# Changes to a minibinder against an antirestriction protein

Target, antirestriction protein: MCVSNPVIEVTVVGDDERLDTLPTYFGDRFLEAENAIFAYMRHLCENYSGGYWTFYETTNGAFFMAPDIEGTVRVSNPGNGAEAEVSWQAAGLIACVFAVNHCVWTYRTDQFGEQYDRLMAYVYDHPESWDILLLID

Starting design: SEEKKEVLKKIDSYEKEFSKALQVYASGGTPAEEFAAQAESIMKRLQSLLDEVNEKFEGDKDLLVQYLQSRIFRVYDYVENEKNKL

A model of the two together, with the target as the first chain:
Amino acid sequence: MCVSNPVIEVTVVGDDERLDTLPTYFGDRFLEAENAIFAYMRHLCENYSGGYWTFYETTNGAFFMAPDIEGTVRVSNPGNGAEAEVSWQAAGLIACVFAVNHCVWTYRTDQFGEQYDRLMAYVYDHPESWDILLLID
Amino acid sequence: SEEKKEVLKKIDSYEKEFSKALQVYASGGTPAEEFAAQAESIMKRLQSLLDEVNEKFEGDKDLLVQYLQSRIFRVYDYVENEKNKL
């Protein structure tokens, strides 16, 4: 139990597949979902200055995206007062969790609900799960 | 299609150029007026590409056009948020 291989693995989406990826995972509201992701990133991360985002797929069927930046960043959730230093990949994942949750409540599709559950499964297995769970609580 | 792939490469290239310009500006490397000129130049290129895509892919423009429009909005949104901080 203390040592196990990650159950859920992550793959970078190739440049040629980016056009179809968001519609595949988010359906007809994929532009609204993307805009929510960007909005949450700006809200959570004062030092976010923009940039190109990498698209990720998980082996359990989730999608997330994160700024294509190496290193770590300070993420703050004013709603619960939590702060942590996480990788940019984790920061993007956090923004996606908030955005997809928002989309679940706003648009109420089964597809958003399935994505949220799959994202949370990956969050629990993530190497930075402790800090991520603190920030999304 | 191969044509859509080439357009997609251009869109991503312009966004990466904007990302670099924004990062330099955010670090204090360029004055606001110079960044605004860089952003305007990139926005004009994206808009010109949108005009081309609308004409070339008329009738099947939903995803590529939407993707491009989203990238244009991102450039506009970043510029407006930076202006509002002043």
């Amino acid at each position: 139990m203390c040592v196990s291989n990650p159950v859920i693995e992550v793959t970078v989406v190739g440049d040629d597949e980016r056009l179809d990826t968001l519609p595949t995972y988010f359906g007809d509201r994929f532009l609204e979902a993307e805009n929510a992701i960007f909005a949450y990133m700006r809200h959570l991360c004062e030092n976010y200055s923009g940039g190109y985002w990498t698209f990720y797929e998980t082996t359990n069927g989730a999608f997330f995206m994160a700024p294509d930046i190496e290193g770590t960043v300070r993420v703050s959730n004013p709603g619960n007062g939590a702060e942590a230093e996480v990788s940019w990949q984790a920061a993007g994942l956090i923004a996606c969790v908030f955005a997809v949750n928002h989309c679940v409540w706003t648009y109420r599709t089964d597809q958003f609900g399935e994505q949220y559950d799959r994202l949370m499964a990956y969050v629990y297995d993530h190497p930075e799960s402790w800090d991520i769970l603190l920030l999304i609580d | 299609s191969e044509e859509k792939k080439e357009v997609l490469k251009k869109i991503d290239s312009y966004e990466k150029e904007f990302s670099k310009a924004l990062q330099v500006y955010a670090s204090g490397g360029t004055p606001a007026e110079e960044f605004a000129a860089q952003a305007e130049s990139i926005m004009k290129r994206l808009q010109s590409l949108l005009d081309e895509v609308n004409e070339k892919f008329e009738g099947d423009k939903d995803l590529l056009v939407q993707y491009l429009q989203s990238r244009i909005f991102r450039v506009y949104d970043y510029v407006e948020n930076e202006k509002n901080k002043l």

All structures and outcomes here are computed, so each effect on binding is a prediction rather than a measurement.

## 1. L22E and D77S

The variant carrying L22E and D77S is predicted to be deleterious. In the starting design, L22 on helix 1 lies against target loop residues S49 and G50, and D77 on helix 3 forms a salt bridge with target R42. The variant cannot be placed reliably, so losing either the nonpolar contact or the charge pair could be responsible.

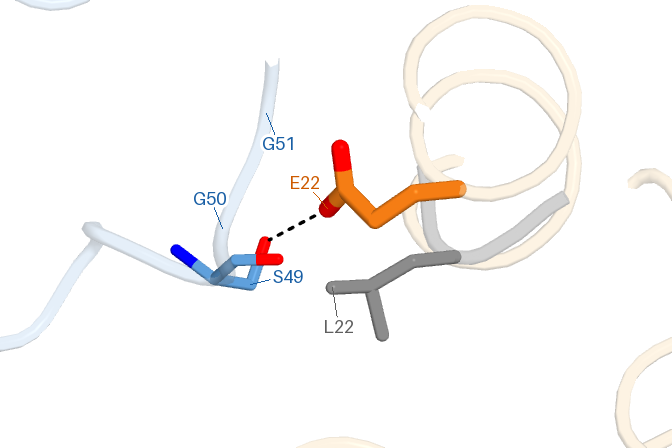
L22E beside target S49, G50 and G51, with the old side chain gray, the new one orange and target residues blue. Throughout, dashed lines are the polar contacts of just the one model drawn; the text goes by what most predictions agree on, which may be fewer bonds.

## 2. R74F and Y78T

Together, R74F and Y78T are predicted to be deleterious. On helix 3, R74 contacts target F38 and hydrogen-bonds to the target G51 backbone, while Y78 meets target Y48 and G50. Phenylalanine cannot donate that bond and threonine has less reach, but the variant's pose is too uncertain to confirm either explanation.

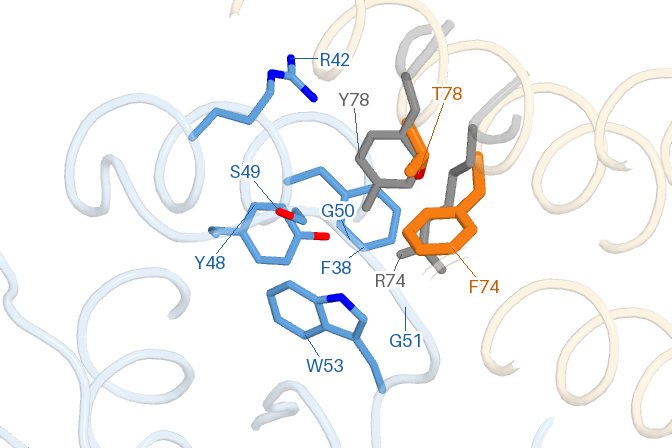
R74F and Y78T near target F38, Y48, G50 and G51.

## 3. K5E and R74Q

A deleterious effect is predicted for K5E with R74Q. Binder K5, on helix 1, rests against target D16, which glutamate might repel. Glutamine at 74 may be too short to reproduce the arginine's contacts. No dependable pose emerges to test these ideas.

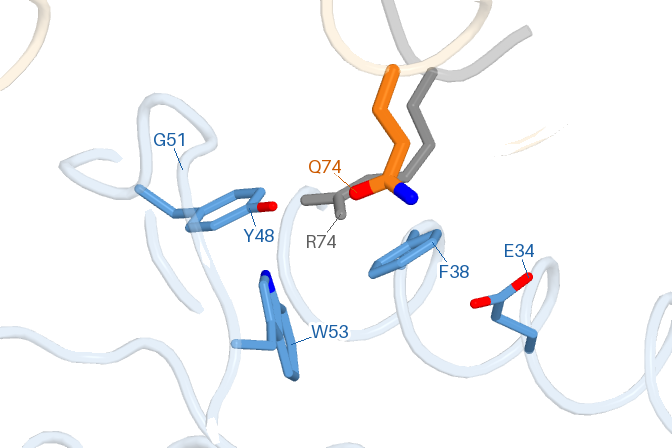
R74Q near target F38, Y48 and G51.

## 4. R71K and N81D

R71K with N81D is predicted to be deleterious. On helix 3, R71 pairs with target E34 while lying near the like-charged target R18, and binder N81 only grazes target R42. Lysine keeps the charge and aspartate could complement R42, so the old contacts do not explain the result, and the new ones are unresolved.

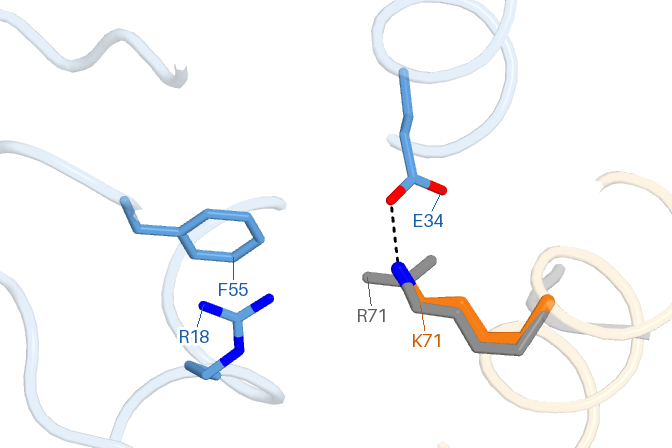
R71K near target R18, E34 and F55.

## 5. K5H and L63E

The combination of K5H and L63E is predicted to be strongly deleterious. It removes the lysine beside target D16 and puts a charge on helix 3 where L63 meets the nonpolar target residues L19, P23 and F30. Either could be costly, and the variant has no reliable placement. The starting design remains the best design so far.

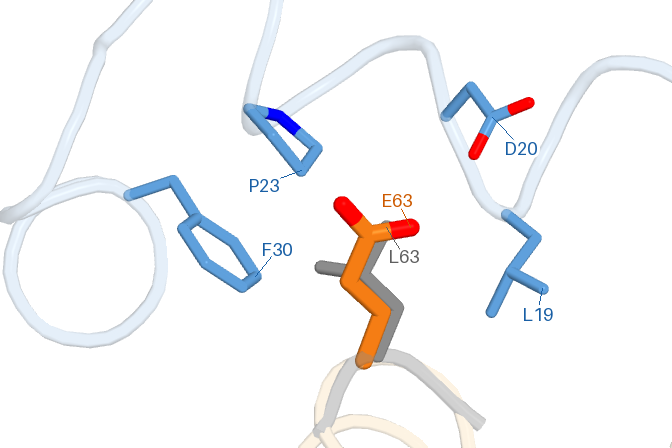
L63E, laid onto the earlier design's pose, near target L19, P23 and F30.

## 6. L8F and K9R

L8F with K9R is predicted to be strongly beneficial. Both helix 1 positions previously made only glancing contact. Now F8 lies against target R18 and L19, and R9 forms a salt bridge with target D16, suggesting that the larger side chains close a gap. Binder Y67 also gains contact with target F30, though it loses its hydrogen bond to R18. Both changes are carried forward in the best design so far.

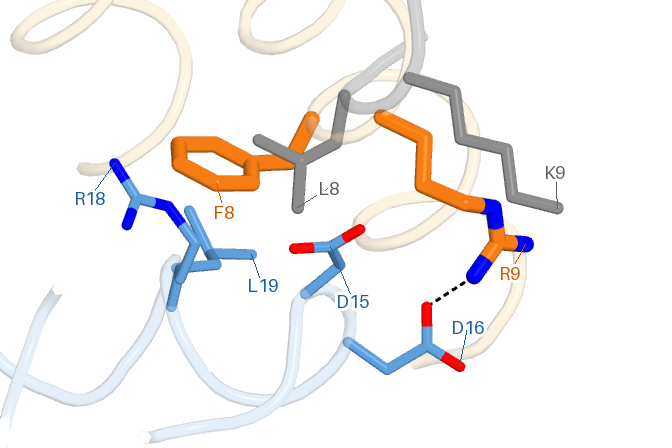
L8F and K9R beside target D15, D16, R18 and L19.

## 7. Q66P and Q69R

For Q66P with Q69R, the predicted effect is strongly beneficial. On helix 3, P66 touches target L31 as glutamine did, and neither residue at 69 makes a steady contact. The pose shifts, however, and binder K5 gains a hydrogen bond to the target D16 backbone, contact with target L19 and a salt bridge with target D20. Proline may reseat the binder by altering the helix, although its effect is not isolated. This variant becomes the best design so far.

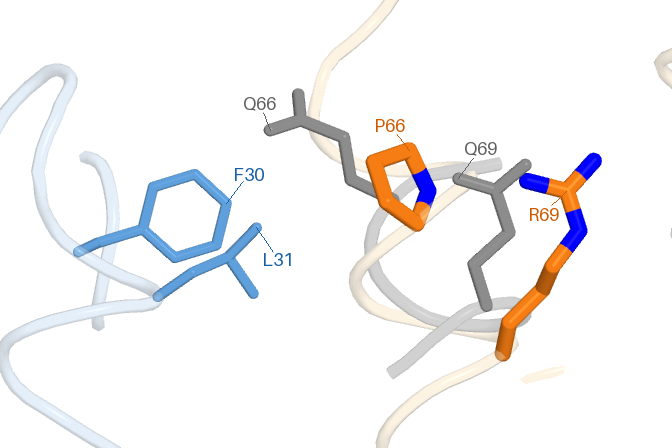
Q66P and Q69R with target F30 and L31.

## 8. L68R and S70L

L68R and S70L, both on helix 3, are predicted to be strongly deleterious together. R68 meets target L19 more fully than leucine did, while L70, like the serine, only skims the target around E34. The pose moves and binder K5 loses its bonds to target D16 and D20, which may outweigh the added contact.

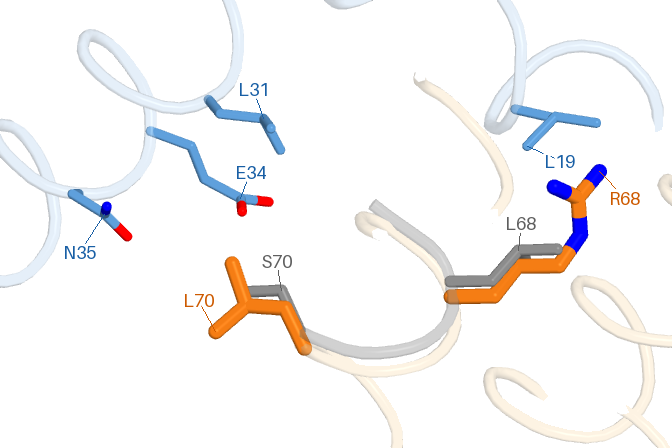
L68R and S70L near target L19, L31, E34 and N35.

## 9. L63K and S70M

The pair L63K and S70M is predicted to be neutral. In the best design so far, L63 touches target D28 and F30. Lysine keeps the F30 contact, plausibly through its aliphatic stem, and hydrogen-bonds to the D28 backbone. M70 reaches target L31, but binder K16 loses its salt bridge with target D15. Neither change is kept.

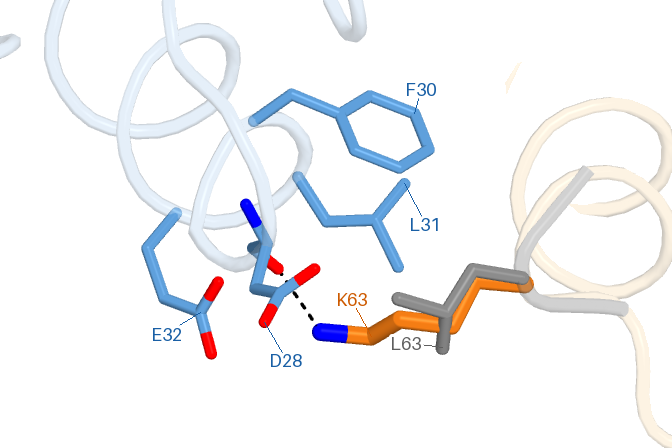
L63K beside target D28, F30 and L31.

## 10. R9H and L63D

A neutral outcome is predicted for R9H with L63D, and neither is adopted. H9 trades the salt bridge with target D16 for a hydrogen bond and also contacts target D15. D63 still touches target F30, despite lying near the like-charged target D28. Binder K5 and K16 lose their salt bridges, suggesting that those charge pairs are dispensable here.

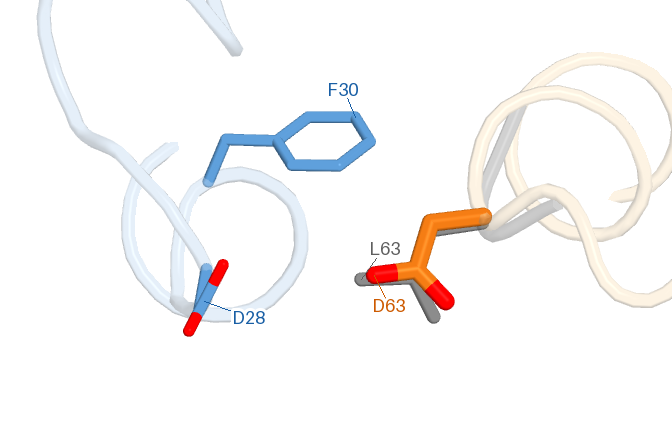
L63D beside target D28 and F30.

## 11. S1M and L63I

S1M with L63I is predicted to be strongly deleterious. The binder's N-terminal residue merely brushes the target before and after. I63 contacts target L19 instead of D28 and F30, and binder K5 loses its hold on target D16, L19 and D20. These losses may explain the outcome, but cannot be assigned to one change.

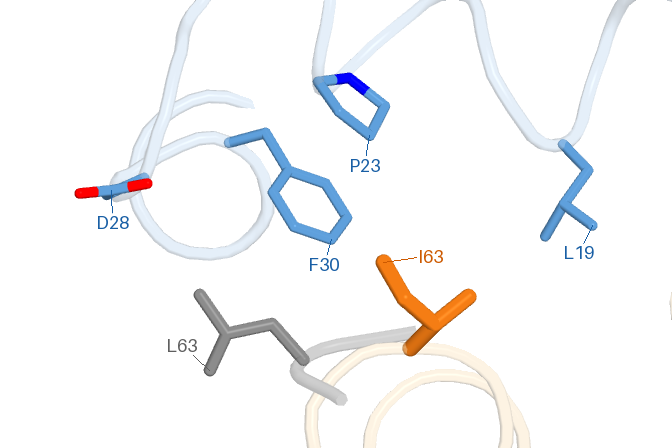
L63I near target L19, P23, D28 and F30.

## 12. K16L and Y78S

In combination, K16L and Y78S are predicted to be neutral and are not retained. L16, on helix 1, keeps the contact with target Y52 but cannot pair with target D15. S78 scarcely reaches the target S49–G51 loop that tyrosine covered. New contacts from binder F18 and S19 to target G51 and Y52 may compensate.

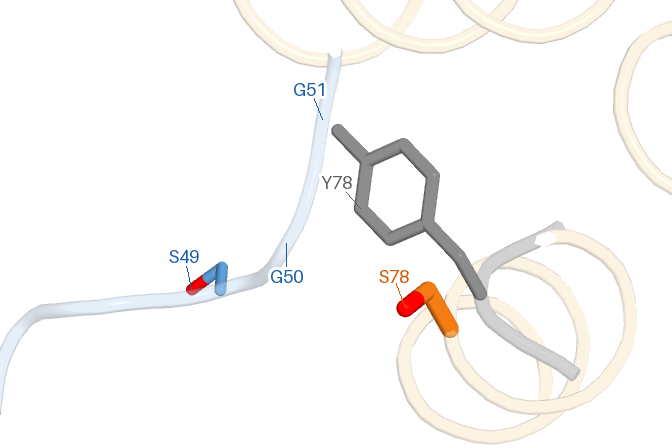
Y78S beside target S49, G50 and G51.

## 13. L63V and Y78W

The variant with L63V and Y78W is predicted to be neutral, leaving the best design so far unchanged. V63 keeps target F30 but not D28. W78 covers target G50 and G51 much as tyrosine did and hydrogen-bonds to the target S49 backbone, while binder P66 loses contact with target L31. The gains and losses appear to balance.

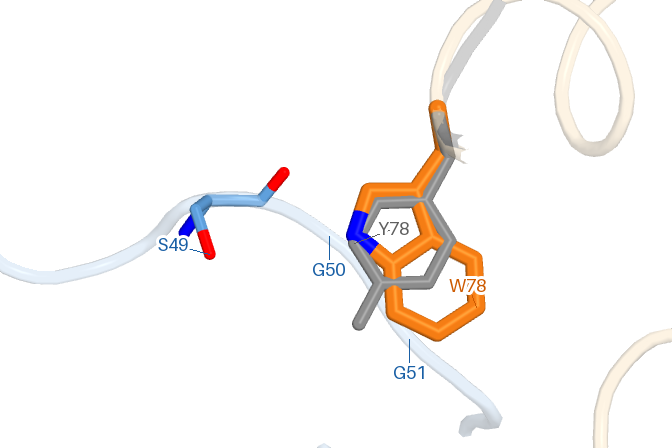
Y78W beside target S49, G50 and G51.

## 14. D12E and Y67R

D12E with Y67R is predicted to be strongly deleterious. E12, on helix 1, preserves the salt bridge with target R18 but approaches the like-charged target D15. On helix 3, Y67 lies against target L19, F30 and L31. Arginine keeps the latter two contacts and bonds to the L19 backbone and target E34, yet may suit this nonpolar patch less well than a ring. Binder K5 also loses its bond to the target D16 backbone.

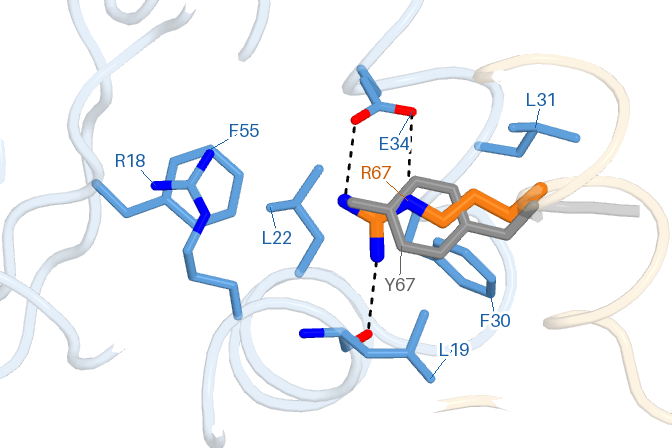
Y67R among target L19, F30, L31 and E34.

## 15. L64W and R71Q

A strongly deleterious effect is predicted for L64W with R71Q, both on helix 3. W64 retains the leucine's contact with target L19, reaches target P23 and hydrogen-bonds to target D20. Q71 removes a positive charge near target R18 and hydrogen-bonds to target E34. These contacts look favorable and do not explain the result, although binder L63 loses target D28 and binder D12 nears the like-charged target D15.

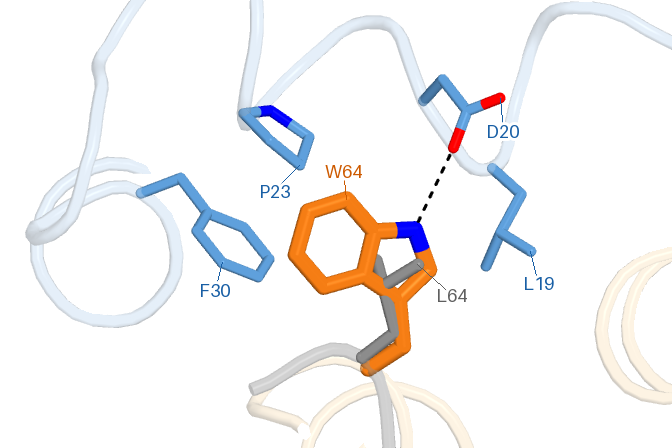
L64W beside target L19, D20 and P23.

## 16. K4Y and Y67R

K4Y with Y67R is predicted to be strongly deleterious. Position 4, on helix 1, only grazes target L19 with either side chain. R67 makes the same contacts as in variant 14, binder K5 again loses its backbone bond, and binder F8 parts from target R18. The recurrence points to Y67R as the likely cause, though it is never tested alone.

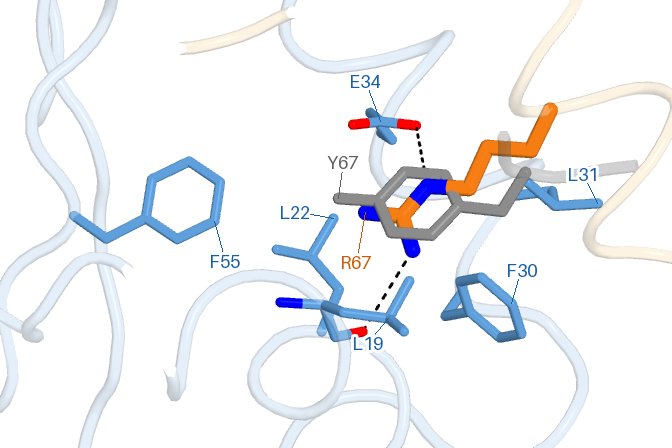
Y67R near target L19, L22, F30, L31 and E34.

## 17. S70A and R74A

S70A with R74A is predicted to be neutral and is not carried forward. Neither alanine contacts the target steadily. S70 only brushed target E34, but R74 touched target F38 and hydrogen-bonded to target Y48. It also sat near the positive target R42, so relief of repulsion may offset the lost contacts in this pose.

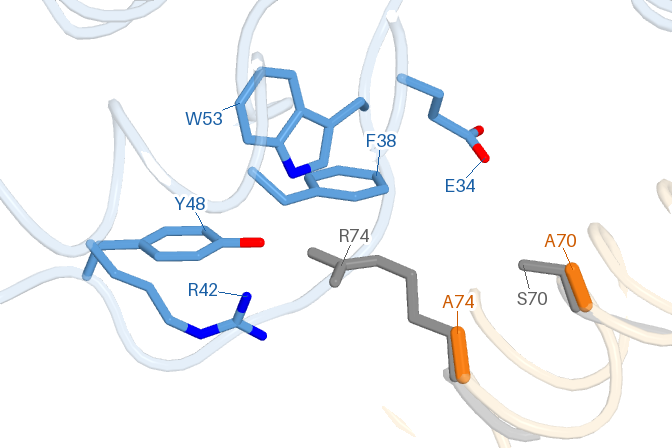
R74A and S70A near target E34, F38, R42 and Y48.

## 18. K5D and K16V

For K5D with K16V, the prediction is strongly deleterious. Both helix 1 lysines formed salt bridges, K5 with target D20 and K16 with target D15, and the variant has no trustworthy pose. Since leucine is tolerated at 16 in variant 12, an aspartate facing target D16 and D20 is the likelier cause, although valine could also weaken the helix.

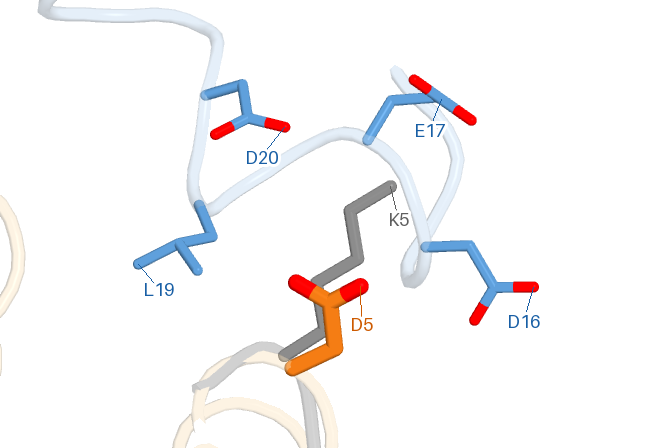
K5D, laid onto the earlier design's pose, near target D16, L19 and D20.

## The final design and what the target favors

The best design overall is variant 7, which carries L8F, K9R, Q66P and Q69R. Its modelled interface is confident, and it is predicted to bind far better than the starting design.

Final design: SEEKKEVFRKIDSYEKEFSKALQVYASGGTPAEEFAAQAESIMKRLQSLLDEVNEKFEGDKDLLVPYLRSRIFRVYDYVENEKNKL

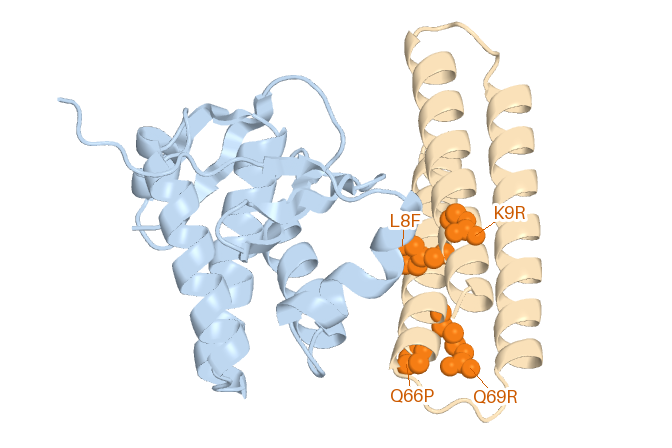
The whole final complex, with the target pale blue, the binder pale orange and side chains that differ from the start as orange spheres.

On helix 1, the predictions favor lysine at 5 and a long hydrogen-bond donor at 9 facing the acidic target residues D16 and D20. They also favor an aromatic ring at 8 against target R18 and L19, and aspartate at 12 paired with R18. Binder E15 and K16 cover target Y52.

On helix 3, they favor L64, P66 and Y67 over the nonpolar patch of target L19, F30 and L31, with R69 retained as the proline's untested partner. Position 63 accepts varied side chains in variants that keep its contact with F30. In the final pose, positions 16, 70, 74 and 78 also tolerate some substitution.

The predictions argue against an acid at 5, arginine at 67, replacing R71, and changes that break the bond from K5 to the target D16 backbone. Because every variant carries two changes, these preferences are inferences, and extra contacts alone do not ensure better predicted binding.